The site on this target, a HigA-family addiction module antidote protein from an unclassified Novosphingobium, poses a mixed chemical problem. Aromatic and aliphatic side chains lie among acidic and basic ones, so a binder must cover oily surface without stranding nearby charges.

The target sequence is: MPVSGRRREPMIEPEISLALHPGDWFRTAIVEPYGVDLIELAHHLGFTREHLTALLHGVRPLDHVSAVRLEEAFGVSSEWLLRMQESFDLAQAGQRG

The starting binder, 63 residues in three helices, is: EDLYDAMNRLAALAVEAKRSGDSEAFFYFLRELNRTQFELYERNGDLEKAKKIAEFAKKFQNQ

The two are predicted to dock like this:
């Protein structure tokens, strides 16, 4: 068990800075700079405002349907967003050891 | 060379530029990201998606 006792070490901070959540990226790069209407976005994605907020702050995962809907509305590659979600999930899973 | 890896790096650079208050770098990296997505769609033969991303970039980059 040589490294199991280190899973709460701050080594997570470098992984978090390198692994972007696709919702957080979308908020930072699209919603905030272009003033995307959150009510309309929530309706388009089929989310409540609370679920949208959780997605945009990286609290819940971006699912396949939502990625496709974002691609339809904004042209952002849905496959790329889903790959980013997978990378984020792997980085979070690594902190358990 | 994987275009998805390039897009991941450009996205990270854009976020860092925005957090630093460097609006020129932020929009530069966003334009490069859109250009890379356009290249991805064109190489995959997704001409409708390539047109969509180009129209998005034109509308927002010409503000």
């Amino acid at each position: 068990m040589p490294v199991s006792g280190r899973r709460r070490e701050p080594m997570i901070e470098p992984e978090i800075s390198l692994a972007l959540h696709p919702g957080d990226w979308f908020r930072t790069a699209i919603v905030e700079p272009y003033g995307v209407d959150l009510i309309e976005l929530a309706h388009h994605l089929g989310f409540t405002r609370e679920h949208l907020t959780a997605l945009l702050h990286g609290v819940r995962p971006l699912d396949h349907v939502s990625a496709v809907r974002l691609e339809e509305a904004f042209g952002v590659s849905s496959e790329w967003l889903l790959r980013m979600q997978e990378s984020f999930d792997l980085a979070q899973a690594g902190q358990r050891g | 060379e994987d275009l998805y890896d390039a897009m991941n790096r450009l996205a990270a650079l854009a976020v860092e530029a925005k957090r630093s208050g460097d609006s020129e770098a932020f929009f530069y990296f966003l334009r490069e990201l859109n250009r890379t997505q356009f290249e991805l769609y064109e190489r995959n033969g997704d001409l409708e998606k390539a047109k969509k991303i180009a129209e998005f970039a034109k509308k927002f980059q010409n503000q």

All structures and outcomes here are computed, not measured. Initially, the binder's first helix lies against target W25, T28 and W80, its second reaches target P33 and S77, and its third meets target Y34, E71 and F74. Each round makes replacements in the incumbent, the best binder so far.

## Round 1: M7E, A12R

Together, M7E and A12R are predicted to diminish binding sharply. R12 reaches target L18, but binder Y4 loses its hold on target E79 and W80. E7 still meets W80, putting a carboxylate where methionine offered an oily surface, which may be costly.

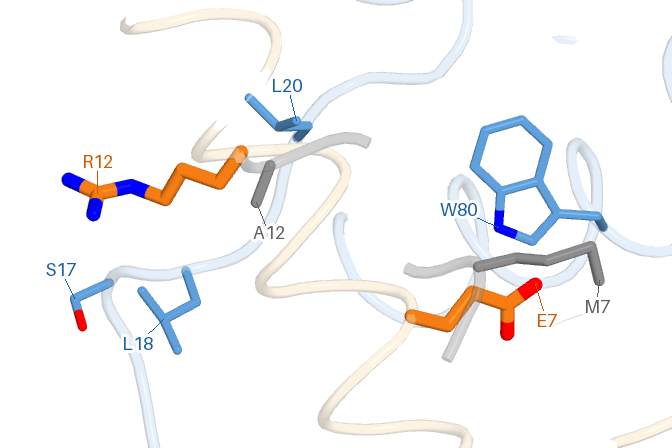
M7E and A12R near target L18, L20 and W80, with old side chains gray, new ones orange and target residues blue. Throughout, dashed lines are the polar contacts of just the one model drawn; the discussion ignores those that don't recur across predictions.

## Round 2: L40F

L40F is expected to hurt. The leucine grazes target S77, whereas the phenylalanine finds no lasting partner. A salt bridge appears between binder K18 and target E32, so the contacts do not readily explain the loss.

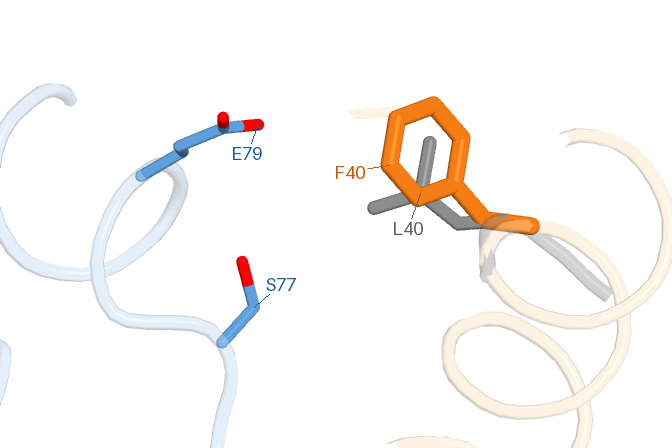
L40F with target S77 and E79.

## Round 3: Y4L, L40F

Pairing Y4L with L40F gives a predicted gain and a new incumbent. L4 gives up tyrosine's hydrogen bond to target E79 but stays against W80 and R83. F40 now rests on E79, binder D5 forms a salt bridge with R83, and binder N8 reaches target M84 and S87. Since L40F alone loses, Y4L makes the difference here, perhaps by freeing room around E79.

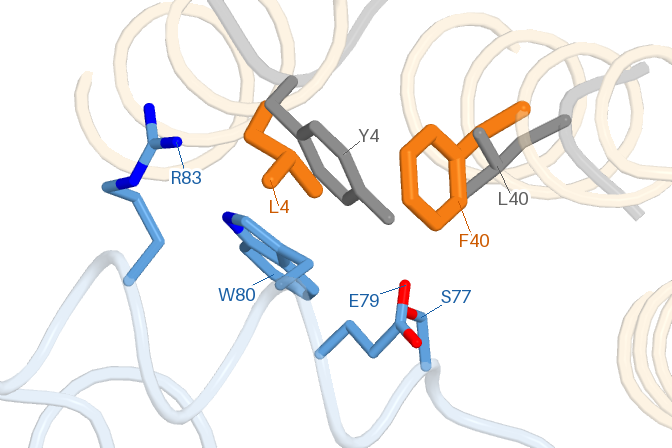
Y4L and L40F with target S77, E79, W80 and R83.

## Round 4: L4E, N8M, A12E

With L4E, N8M and A12E, predicted binding is greatly reduced, and the complex cannot be modelled reliably. Plausibly, E4 suits target W80 poorly and repels E79, while M8 cannot keep asparagine's hydrogen bonds to W80 and S87.

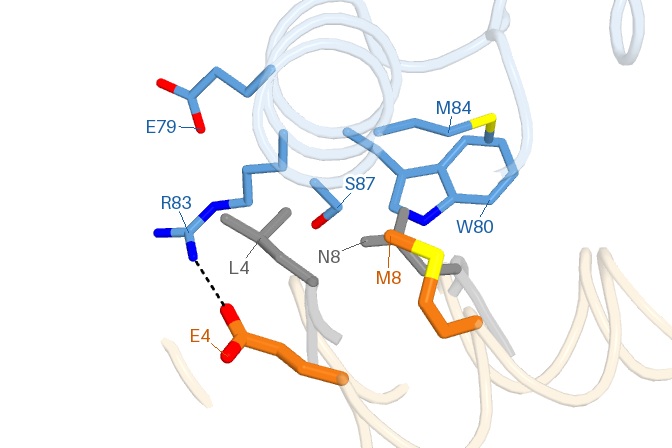
N8M and L4E with target E79, W80, R83, M84 and S87.

## Round 5: V15L, L33Y, K52R

The combination of V15L, L33Y and K52R underperforms badly in silico, leaving its placement uncertain. In the incumbent, V15 fits against target L20, W25 and T28, and L33 against W25 and W80. Enlarging both may crowd W25. Binder K52 only skims target E71 and E72.

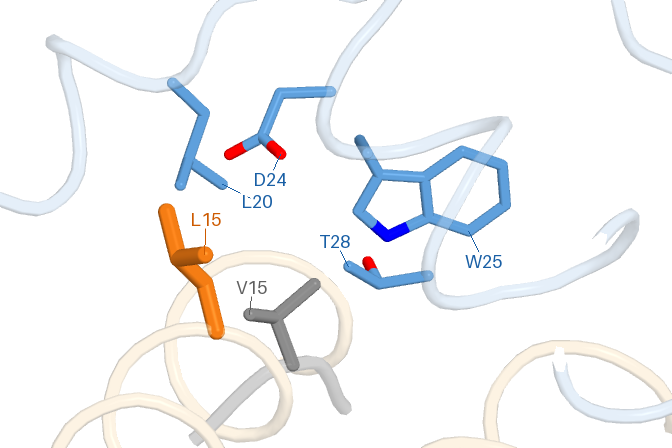
V15L with target L20, D24, W25 and T28.

## Round 6: A11G

A11G is predicted to boost binding and joins the incumbent. Alanine's methyl group presses against target W25 and W80, while glycine only brushes them, and binder K18 gains contact with target P33. Removing the methyl may let the helix settle closer, outweighing glycine's usual cost to helix stability.

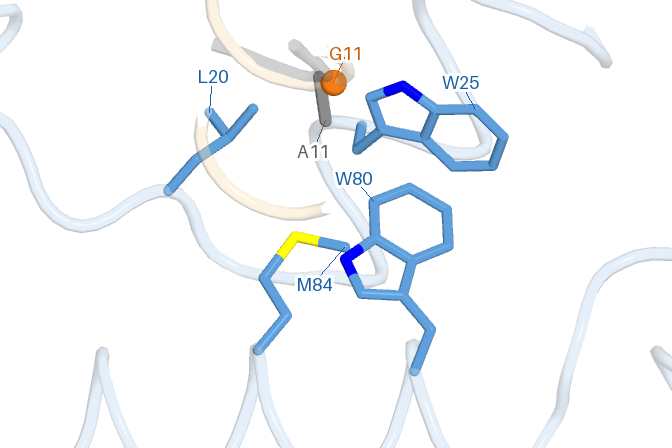
A11G with target L20, W25, W80 and M84.

## Round 7: L33F

L33F brings a large predicted loss. The ring meets target W25 and W80 just as leucine does, but other contacts vanish: binder N8 with target S87, binder K18 with target P33, and binder F40 with target E79. Such scattered losses suggest that the ring shifts the whole binder.

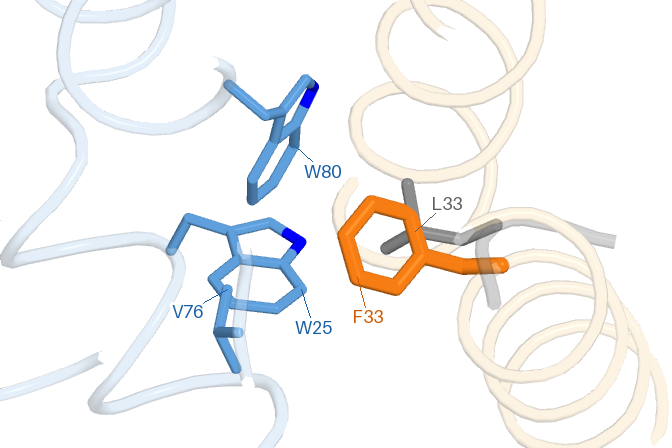
L33F with target W25, V76 and W80.

## Round 8: V15Y, Q37L, Y41T

V15Y, Q37L and Y41T are together expected to hurt severely, and no dependable arrangement emerges. Leucine cannot reproduce Q37's hydrogen bond to the target S77 backbone, and threonine is probably too short for Y41's bonds to target E71 and S77. Y15 may also overfill valine's place.

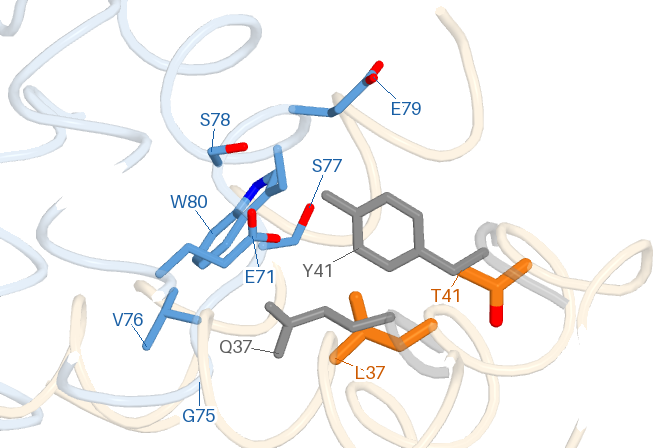
Y41T and Q37L laid onto the earlier design's pose, with target E71 and G75 through W80.

## Round 9: L4R, I53T

Predicted binding is much reduced by L4R with I53T, and the model cannot place the binder with confidence. R4 would bring positive charge beside target R83, where leucine offers nonpolar contact. I53 has little contact with the target, so threonine might instead disturb the binder's own packing.

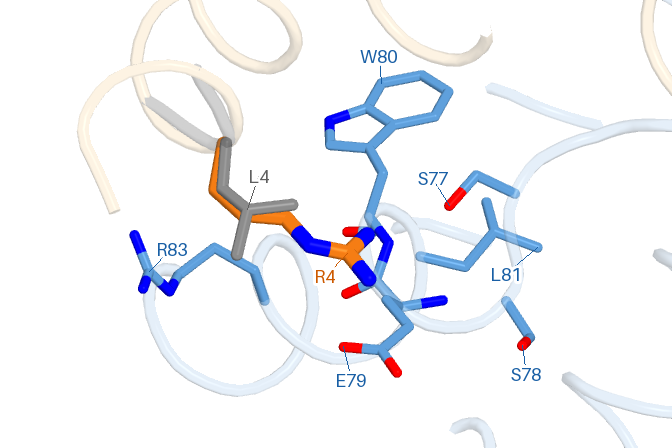
L4R laid onto the earlier design's pose, with target S77 through L81 and R83.

## Round 10: A12N, K18R, Y41H, K49A

The variant carrying A12N, K18R, Y41H and K49A outperforms the incumbent in silico and succeeds it. H41 trades tyrosine's hydrogen bonds to target E71 and S77 for one to the G75 backbone, while still touching both. A49 stays against E71 without lysine's salt bridge, which is evidently dispensable in this combination. R18 keeps target T28 and P33, and N12 is peripheral. No single replacement can be credited.

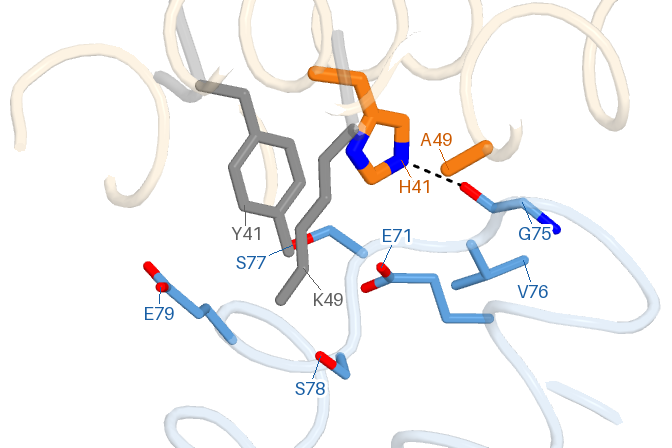
Y41H and K49A with target E71 and G75 through E79.

## Round 11: L4F, R18K, F56L

L4F, R18K and F56L add up to a predicted loss. F4 and K18 keep their predecessors' partners. The clearest change is at binder position 56, where phenylalanine lies against target I30, Y34 and F74 and leucine makes only light contact, though that need not be the cause.

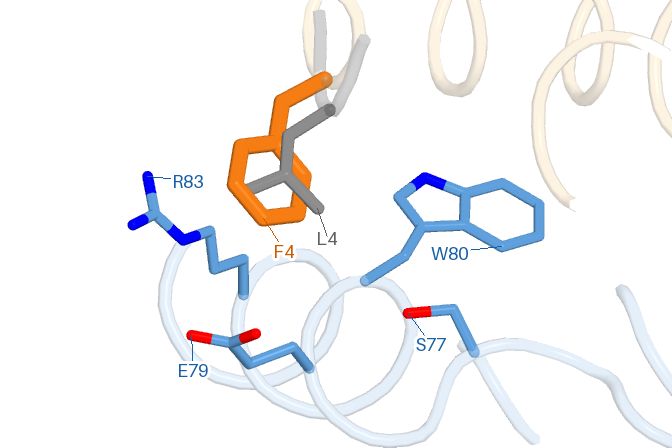
L4F with target S77, E79, W80 and R83.

## Round 12: L33S, A49E

L33S with A49E is predicted to diminish binding greatly, and yields no trustworthy complex. Serine would strip nonpolar cover from target W25 and W80, while E49 would face the like charge of target E71. Either could be responsible.

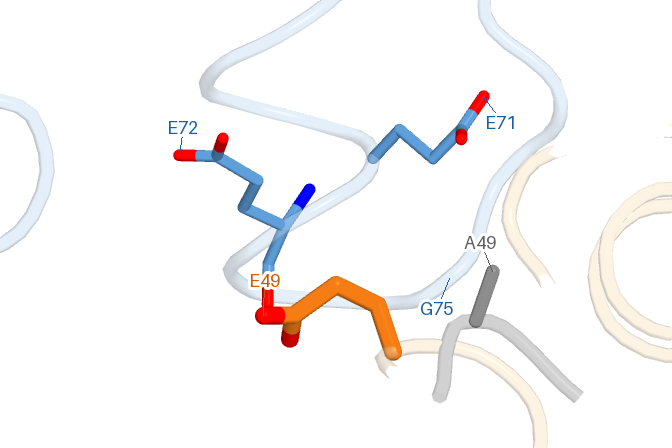
A49E laid onto the earlier design's pose, with target E71, E72 and G75.

## Round 13: M7L, F27V, L33F

M7L, F27V and L33F collectively underperform in silico. L7 retains target W80, while V27 loses a faint contact with target Y34. F33 again meets both tryptophans, and binder F40 again leaves target E79, consistent with the shift proposed in round 7.

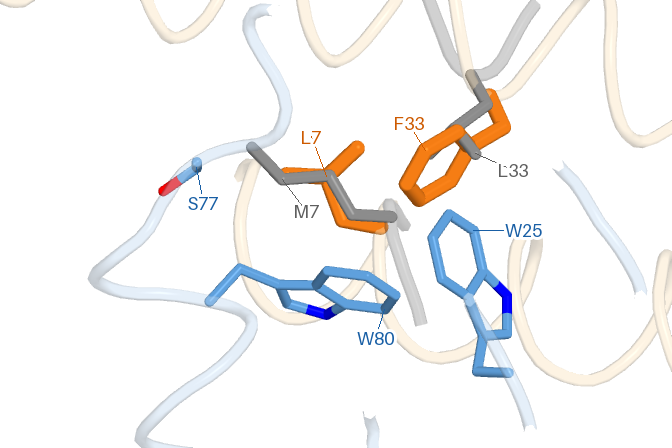
L33F and M7L with target W25, S77 and W80.

## Round 14: E1P, L4Y, F27Y, F60Q

Making E1P, L4Y, F27Y and F60Q at once is expected to hurt. Binder position 1 stays clear of the target, and Y27 and Q60 both meet target Y34. Y4 keeps target W80 and R83 but loses E79. This agrees with the earlier preference for leucine, without isolating it.

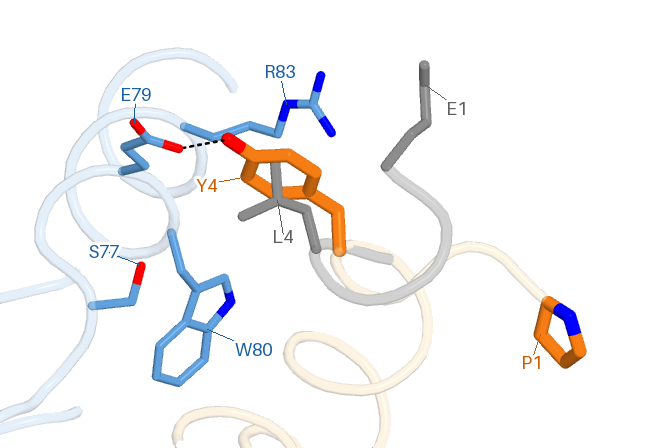
L4Y and E1P with target S77, E79, W80 and R83.

## Round 15: L4V, F26M

A steep predicted loss follows L4V with F26M, and the binding arrangement is unresolved. Valine may be too short to span target E79, W80 and R83, and flexible methionine may cover target A29 and P33 less well than a flat ring.

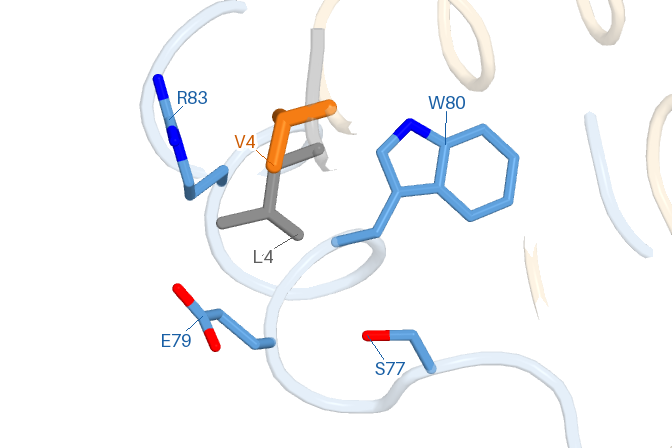
L4V with target S77, E79, W80 and R83.

## Round 16: N8D, L30M, F56L

With N8D, L30M and F56L, predicted binding is improved, and all three are kept. D8 preserves the hydrogen bond to target W80 and adds a salt bridge with R83. M30 moves from leucine's partner, target Y34, to W25 and A29. L56 again makes only light contact, while binder F60 gains target I30. F56L thus appears in both a loss and a gain, and its own effect is unknown.

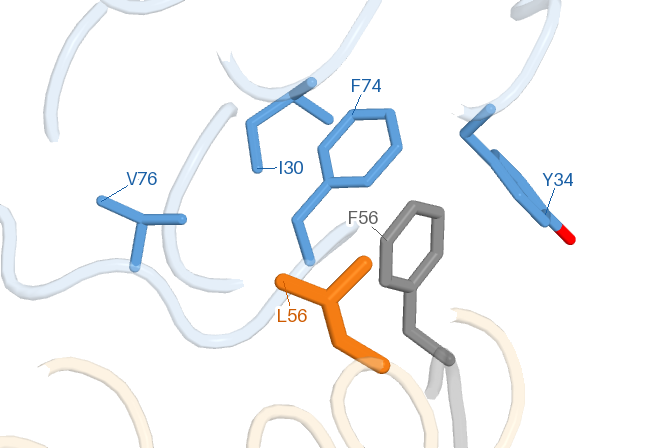
F56L with target I30, Y34, F74 and V76.

## What the target wants

The last incumbent is the best design overall, with a confidently modelled interface and far better predicted binding than the start.

Its sequence is: EDLLDAMDRLGNLAVEARRSGDSEAFFYFMRELNRTQFEFHERNGDLEAAKKIAELAKKFQNQ

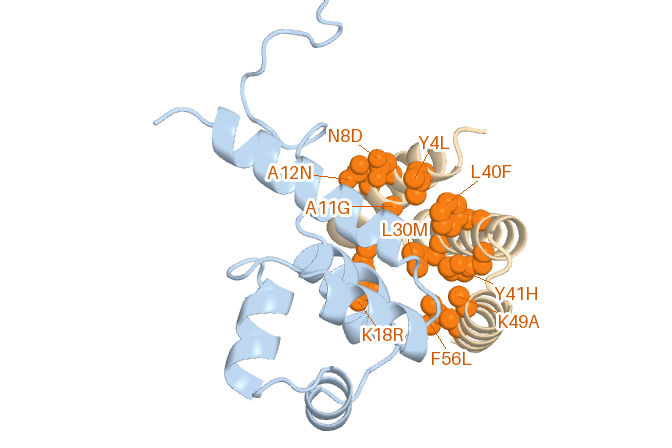
The final complex, with the target pale blue, the binder pale orange and side chains that differ from the start as orange spheres.

The predictions favor closely fitted nonpolar cover for target W25 and W80, supplied by binder L4, M7, V15, M30 and L33. Leucine is preferred over tyrosine at position 4 alongside F40, and over phenylalanine at 33. Glycine is favored at 11, where the final backbone hydrogen-bonds to W25. Binder F26 and F60 extend the cover to target P33 and I30.

Around this patch, the favored design sets binder D5 and D8 against target R83, and binder R19 against target D24. Binder Q37 and H41 hydrogen-bond to the target's G75 to S77 loop backbone.

The clearest thing to avoid is added bulk at binder position 33. More tentatively, because these replacements come only in groups, the predictions disfavor charge at 4 or 7, larger residues at 15, serine at 33, removal of the hydrogen-bonding groups at 37 and 41, and an acid at 49 facing target E71.